The target was a PaaI family thioesterase from Actinomycetota.

Target sequence: MTEMDEQTRQFLESQGAGELGDRMGIEFTKLSPEHSIARMPAEGNRQPVGLVHGGAYCVIGESLGSVSANIHAVPLGKYAVGVDINATHTRSIREGWVNADCRAVHLGRSMCVHEIVCTDDDGKRLSTIRITNFLKDR

Starting nanobody, numbered sequentially along its chain: EVQLVESGGGLVQAGGSLGLSCSASGLDFSGKPVGWYRQAPGKQREFVARISSGGLTKYADTVKGRFTISRDNAKNTVYLQMNSLKPEDTAVYYCSSGDRFMTLYWGQGTLVTVSS

Folding the sequences together gives this model.
């Protein structure tokens, strides 16, 4: 399901997910202020004993929240700066994909709050992330 | 004013090679990814290659192994070396980069024609 406007799609093709996101294999499939979707492989993102690194969930959550907030901020003449991220990891995986679903909790003039739920390929919850972005003038 | 300028296009026989360059003014490529796109007559613009600020590359499947993207930040220039060219590579080639406000900047393009 690829639901994003053409300008956003072209931007992602040109710019990618940034160096860190690209190294981690982060793929965006839906982007909007209200609802964004991405995934990343377990492969390449494992901690020393072979489970997906807890920090990797934070990275995909940060990426989703930041892009979502920026899409909201641009029409307001602003840009988003991440100021807080919190994650609670409740399940582990070794293989397959981390699927991340990002939904807006608040889309304001001064701040955005997003919640990201990461699931495995069977839909089991792996991590719950909340990110706050502050909106600054251009 | 942001200005991206592609150069190096021309006519080349199939199997040949051609090097493109993209220079920017008003925009510093340092710290930014830069991409190459192409548009053949009657077709939509398509992704060719991207290079990150740190040199991480990505290529379209249709050009992997034949094209190489590189950058020279001191010259504010990005390059696309095209080898083993095919008639299907005939297109206007554009470079592109963006800013933190999600604005994309495009060059005017440089024409590459590959004859059989």
């Amino acid at each position: 399901m690829t639901e994003m406007d053409e300008q956003t799609r072209q931007f992602l093709e040109s710019q990618g997910a940034g160096e860190l996101g690209d190294r981690m294999g982060i793929e965006f499939t839906k982007l909007s202020p209200e609802h964004s979707i991405a995934r990343m492989p377990a492969e390449g993102n494992r901690q020393p004993v072979g489970l997906v690194h807890g920090g990797a969930y934070c990275v995909i959550g940060e990426s989703l929240g930041s892009v979502s907030a920026n899409i909201h901020a641009v029409p307001l003449g602003k840009y988003a700066v991440g100021v807080d991220i919190n994650a609670t990891h409740t399940r582990s995986i070794r293989e397959g994909w981390v699927n991340a679903d990002c939904r807006a909790v608040h889309l304001g003039r001064s701040m955005c709050v997003h919640e990201i739920v990461c699931t495995d390929d069977d839909g089991k919850r792996l991590s719950t992330i909340r990110i706050t972005n502050f909106l600054k003038d251009r | 004013e942001v200005q991206l300028v592609e150069s190096g296009g021309g006519l080349v026989q199939a199997g040949g090679s051609l090097g493109l360059s993209c220079s920017a003014s008003g925009l510093d490529f340092s710290g930014k990814p830069v991409g190459w796109y192409r548009q053949a007559p009657g077709k939509q613009r398509e992704f060719v290659a991207r290079i990150s600020s740190g040199g991480l590359t990505k290529y379209a499947d249709t050009v992997k192994g034949r094209f190489t993207i590189s950058r020279d930040n001191a010259k504010n220039t990005v390059y696309l070396q095209m080898n083993s060219l095919k008639p299907e590579d005939t297109a206007v080639y554009y470079c592109s980069s963006g800013d933190r406000f999600m604005t994309l900047y495009w060059g005017q393009g440089t024409l590459v024609t590959v004859s059989s």

All structures here were computed, and the binding outcomes are predictions drawn from those models rather than measurements.

The first variant combined F101E and M102A in the binder's CDR3. F101 had rested against the target's Y79 and R138, and M102 against its F11, N70, I71 and V74. With the starting design as reference, predicted affinity fell sharply. No reliable pose emerged, plausibly because two large nonpolar side chains were lost at once.

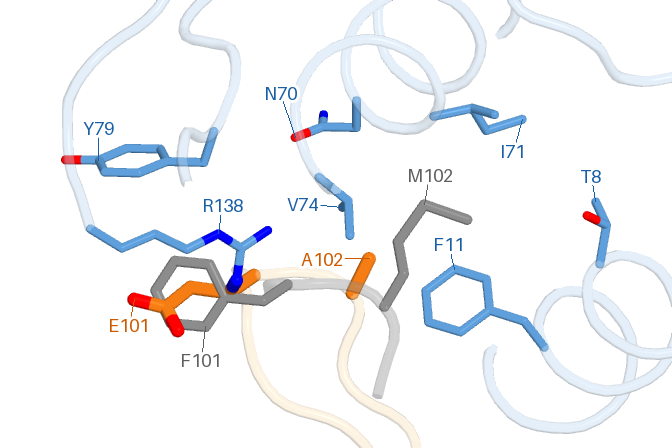
F101E and M102A near target F11, N70, I71, V74, Y79 and R138, with old side chains gray, new ones orange and target residues blue. In every panel, a dashed line is a polar contact in that particular model; a bond that most other predictions lack is treated as absent in the text.

S52N altered a CDR2 serine that had hydrogen-bonded to the target's E19. The verdict was greatly improved predicted binding, and this variant became the reference. N52 donated a hydrogen bond to target D22, while the binder's S53 took over E19. The longer amide apparently let the loop engage both carboxylates.

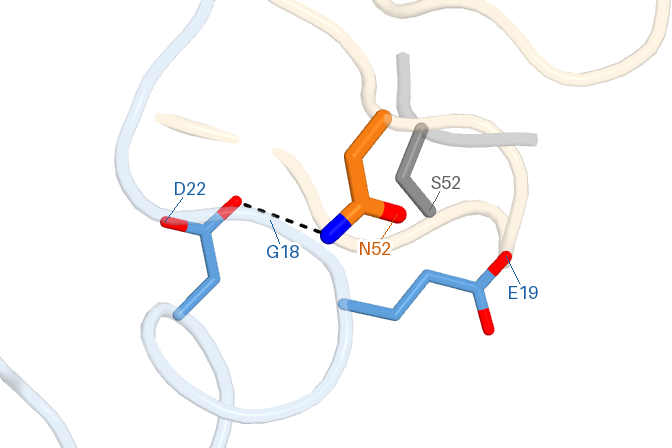
S52N beside target G18, E19 and D22.

F101E was next paired with T103L, at a CDR3 threonine that had only grazed the target's F11. Modelled recognition deteriorated severely. E101 formed a salt bridge with target R138 but left Y79, L103 merely brushed Q7 and F11, and the binder's G98 lost its backbone hydrogen bond to Q15. The charge pair may have been poor compensation for aromatic packing, though T103L could also have been responsible.

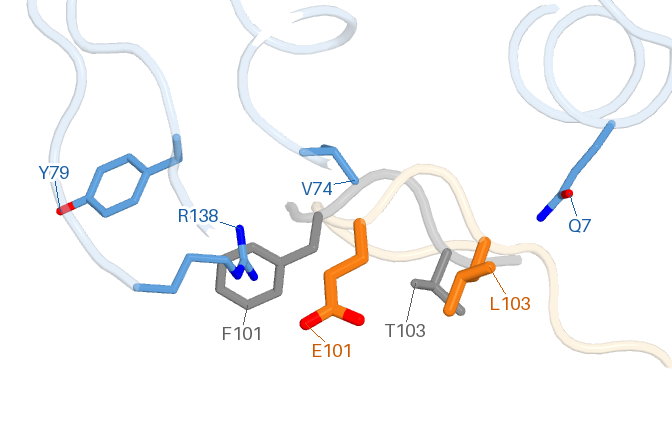
F101E and T103L with target Q7, V74, Y79 and R138.

G35W and F101W enlarged a CDR1 glycine, which had scarcely reached target S14, and the phenylalanine lying on Y79 and R138. In predicted affinity this variant came out ahead, and it became the reference. W35 packed against the target's F11, S14 and Q15, while W101 kept the phenylalanine's partners. The binder's R50 gained a bond to the S14 backbone and M102 reached L12, although Y37 gave up hydrogen bonds. Filling the space above the glycine probably helped, but the pairing left the credit uncertain.

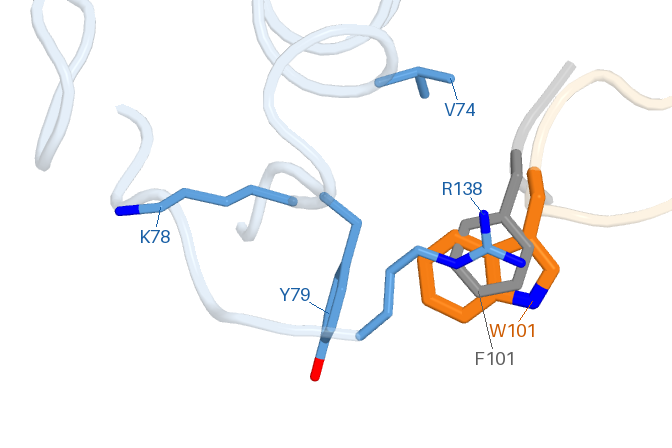
F101W with target V74, K78, Y79 and R138.

P33N and S53K replaced a CDR1 proline lying against target Q15 and the CDR2 serine bonded to E19. Computed affinity worsened greatly, and the model found no dependable pose. Losing the proline's rigidity or the serine's short hydrogen bond could each have been the cause.

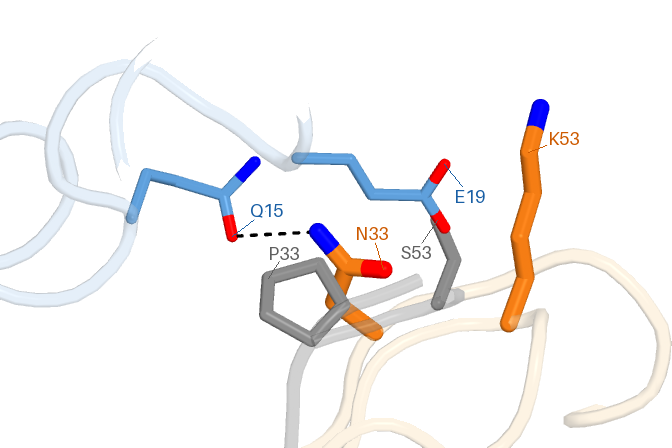
P33N and S53K near target Q15 and E19.

R50S shortened the CDR2 arginine that bonded to the backbone of target S14 and lay along Q15 and G16. Put simply, the binder was predicted to stick far less tightly. S50 made no lasting contact, the pose shifted, and the binder's W35 and M102 lost Q15 and T8, respectively. Serine was presumably too short to reach the target backbone.

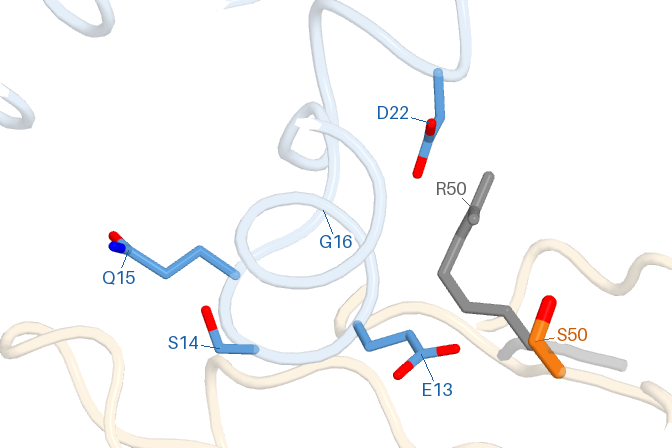
R50S with target E13, S14, Q15, G16 and D22.

N52K and T103A changed the asparagine touching target E19 and D22, and the threonine at the edge of F11. Predicted affinity decreased steeply against the reference. No trustworthy pose remained to show which mutation mattered, but a positive charge offered to the acidic patch was not enough to sustain this variant.

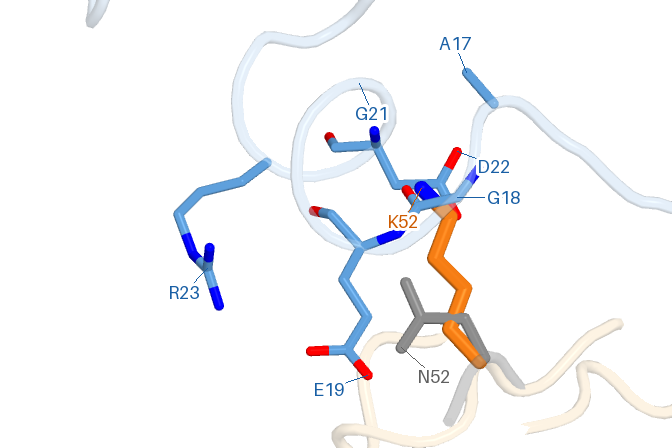
N52K, laid onto the earlier design's pose, near target E19, D22 and R23.

R50K exchanged the arginine spanning target S14 to G16 for another long cation. The computed verdict was much reduced binding. K50 hydrogen-bonded to the backbone of S14 and Q15 and formed a salt bridge with D22, yet lacked the arginine's packing on Q15 and G16. Together with R50S, this suggested that the broad, flat guanidinium mattered beyond its charge.

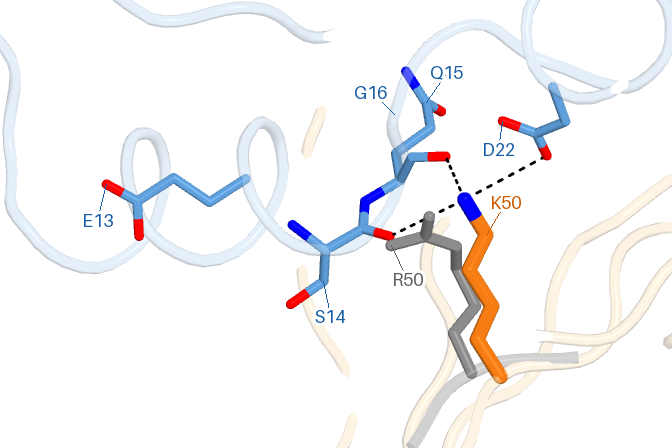
R50K with target E13, S14, Q15, G16 and D22.

G31Y and R100K changed a CDR1 glycine without stable target contact and a CDR3 arginine that brushed target Y79. Predicted recognition continued essentially unaltered, and the reference was kept. Y31 found no partner, K100 just reached V74, and the binder's Y37 gained a bond to the Q10 backbone. Both mutated positions seemed peripheral.

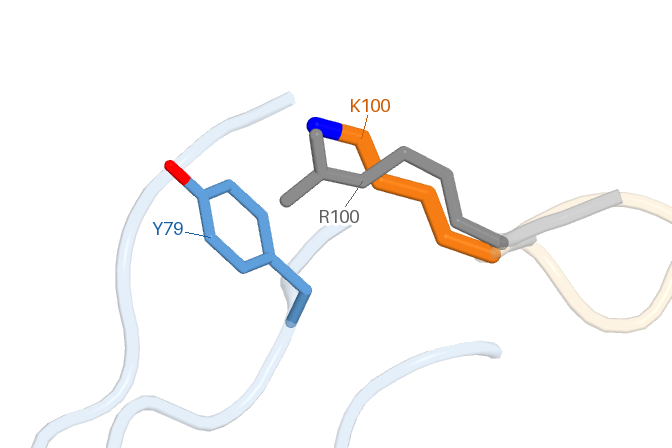
R100K beside target Y79.

M102T replaced the methionine nestled among the target's T8, F11, L12, N70, I71 and V74. Its modelled affinity came out far behind the reference. The binder moved, leaving T102 against Y79 and pulling W35 off F11 and S14, although new hydrogen bonds formed elsewhere. A short, branched, polar residue probably could not fill a largely hydrophobic recess suited to flexible methionine.

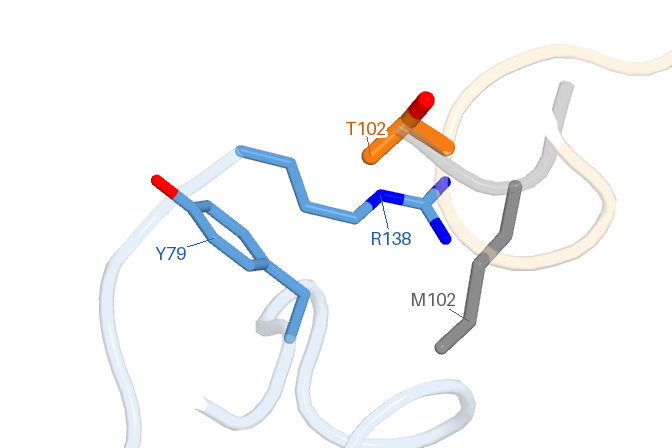
M102T near target Y79 and R138, with the old binder laid onto the new pose.

G31Y was then combined with S30R, both at CDR1 positions lacking persistent contact with the target. Predicted affinity improved, and the pair entered the reference. Neither R30 nor Y31 settled against the target, so the contacts did not explain the gain.

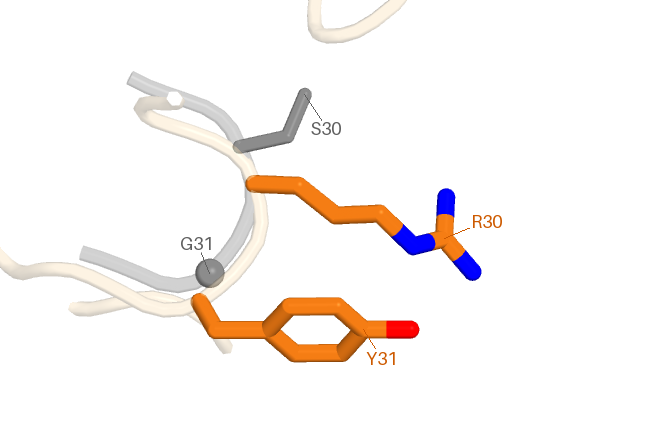
S30R and G31Y, with no target residue close enough to be drawn.

N52S and L104N removed the amide bonded to target D22 and a CDR3 leucine resting on Q10 and F11. This binder was expected to hold the target much more loosely. S52 bonded to E19, S53 lost that bond, N104 had no stable partner, and the pose shifted. The reversal agreed with the earlier advantage of asparagine at 52, though losing the leucine's nonpolar surface may have added to the cost.

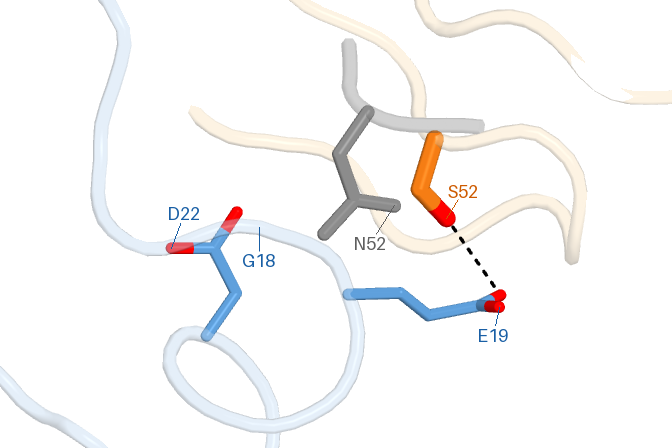
N52S with target G18, E19 and D22.

W35G and W101F reverted both tryptophans, the first packed on target F11, S14 and Q15, the second on K78, Y79 and R138. Computed affinity decreased relative to the reference. G35 only grazed S14, and F101 kept Y79 and R138 but not K78. The binder's Y37 and F47 picked up contacts, apparently too little to replace those lost.

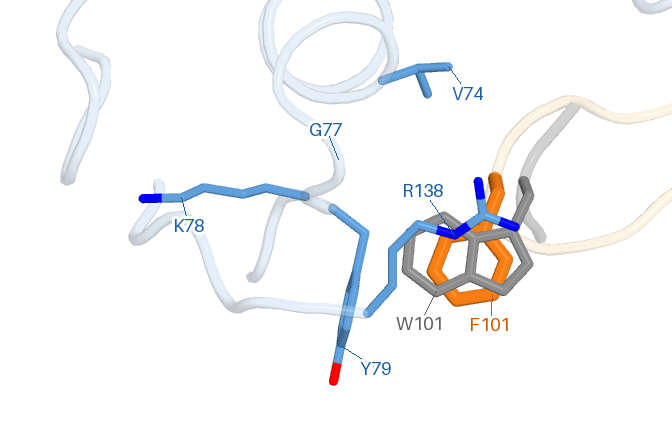
W101F with target V74, G77, K78, Y79 and R138.

W35G was also made alone, removing the ring from target F11, S14 and Q15 while retaining W101. The verdict was reduced predicted binding. As in the double reversion, the binder's Y37 rearranged, R50 lost its bond to the S14 backbone and M102 lost T8. W35 therefore contributed in its own right, perhaps partly by positioning other side chains, whereas a separate benefit of W101 remained unproven.

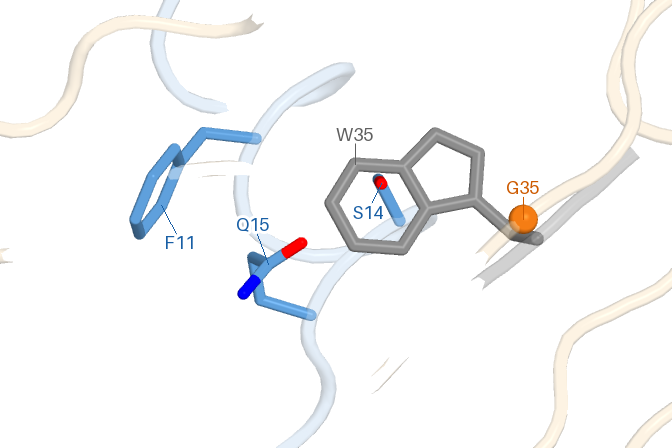
W35G with target F11, S14 and Q15.

T103S took a methyl group from the threonine that skimmed target F11. Recognition was predicted to deteriorate markedly. S103 had no lasting contact, the binder's W106 left Q10, and R50 traded packing on G16 for a salt bridge with D22. So slight an original contact hardly explained the loss, and threonine may instead have supported the shape of CDR3, since every variant replacing it fared badly.

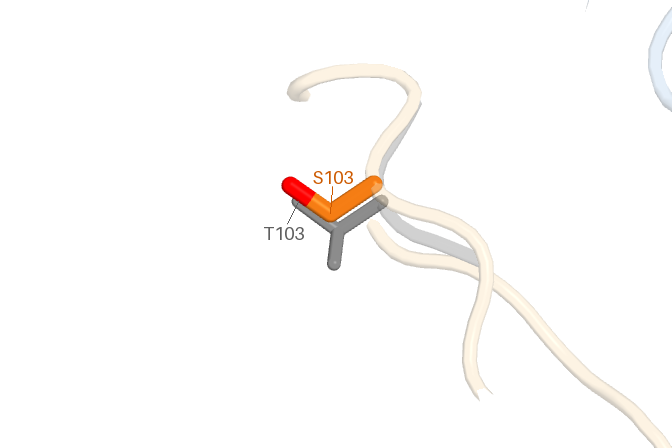
T103S, with no target residue near enough to be shown.

S53T and D99N modified the serine bonded to target E19 and a CDR3 aspartate that barely met F11. In predicted affinity the variant came out far behind. T53 touched E19 without the hydrogen bond, N99 brushed S14 and Q15, and the shifted pose drew the binder's W35 away from those two residues. Either the added methyl or the lost charge could have unsettled the fit.

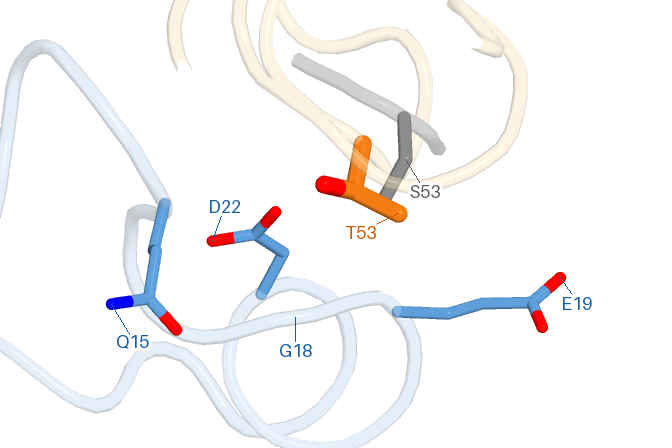
S53T near target Q15, G18, E19 and D22, with the old binder laid onto the new pose.

N52E put a carboxylate in place of the amide that touched target E19 and bonded to D22. Modelled affinity worsened sharply. E52 packed on G18 and E19 but lay close to the like-charged D22, and the binder's P33, W35 and R50 lost packing on Q15 or F11. Repulsion and the missing hydrogen-bond donor probably outweighed a new salt bridge from R50 to D22.

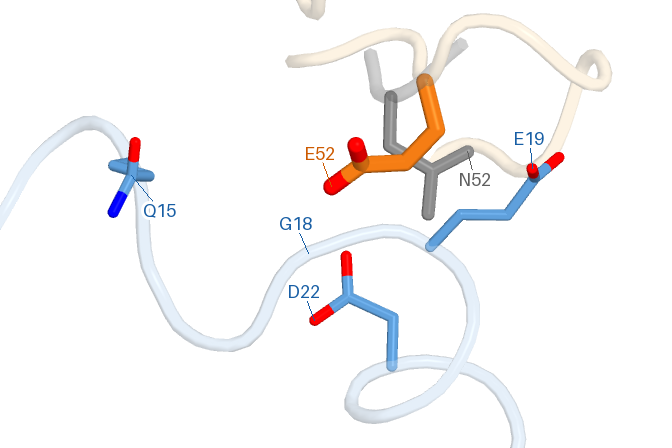
N52E with target Q15, G18, E19 and D22.

The best design overall carried S30R, G31Y, G35W, S52N and F101W. It had a confidently modelled interface and was predicted to bind far better than the starting nanobody.

Final sequence: EVQLVESGGGLVQAGGSLGLSCSASGLDFRYKPVWWYRQAPGKQREFVARINSGGLTKYADTVKGRFTISRDNAKNTVYLQMNSLKPEDTAVYYCSSGDRWMTLYWGQGTLVTVSS

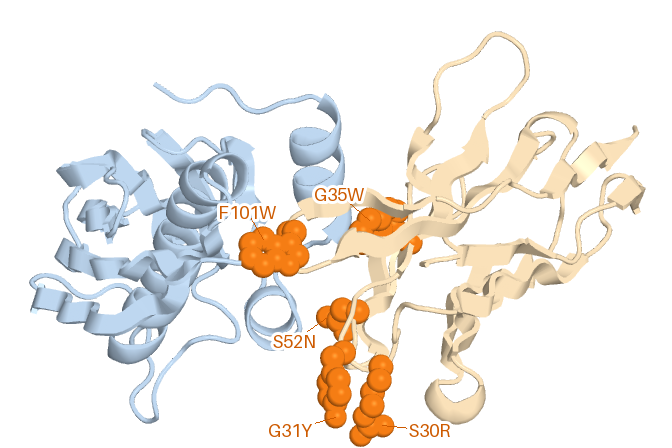
The final complex, with the target pale blue, the binder pale orange and side chains that differ from the start as orange spheres.

The predictions favored a binder that covered the target's helical surface around F11 with substantial nonpolar side chains: tryptophan at 35, methionine at 102 reaching toward I71 and V74, and, less certainly, leucine at 104. An aromatic ring at 101 suited target Y79 and R138. Arginine at 50 fitted the stretch from S14 to G16, with P33 also resting on Q15, while the acidic E19 and D22 were best met by small neutral donors, serine at 53 and asparagine at 52. Threonine was preferred at 103 despite its marginal contact, and R30 with Y31 helped for no visible reason. The models disfavored shrinking the side chains at 35, 50, 102 or 103, placing a negative charge beside D22, and giving up close packing for a salt bridge.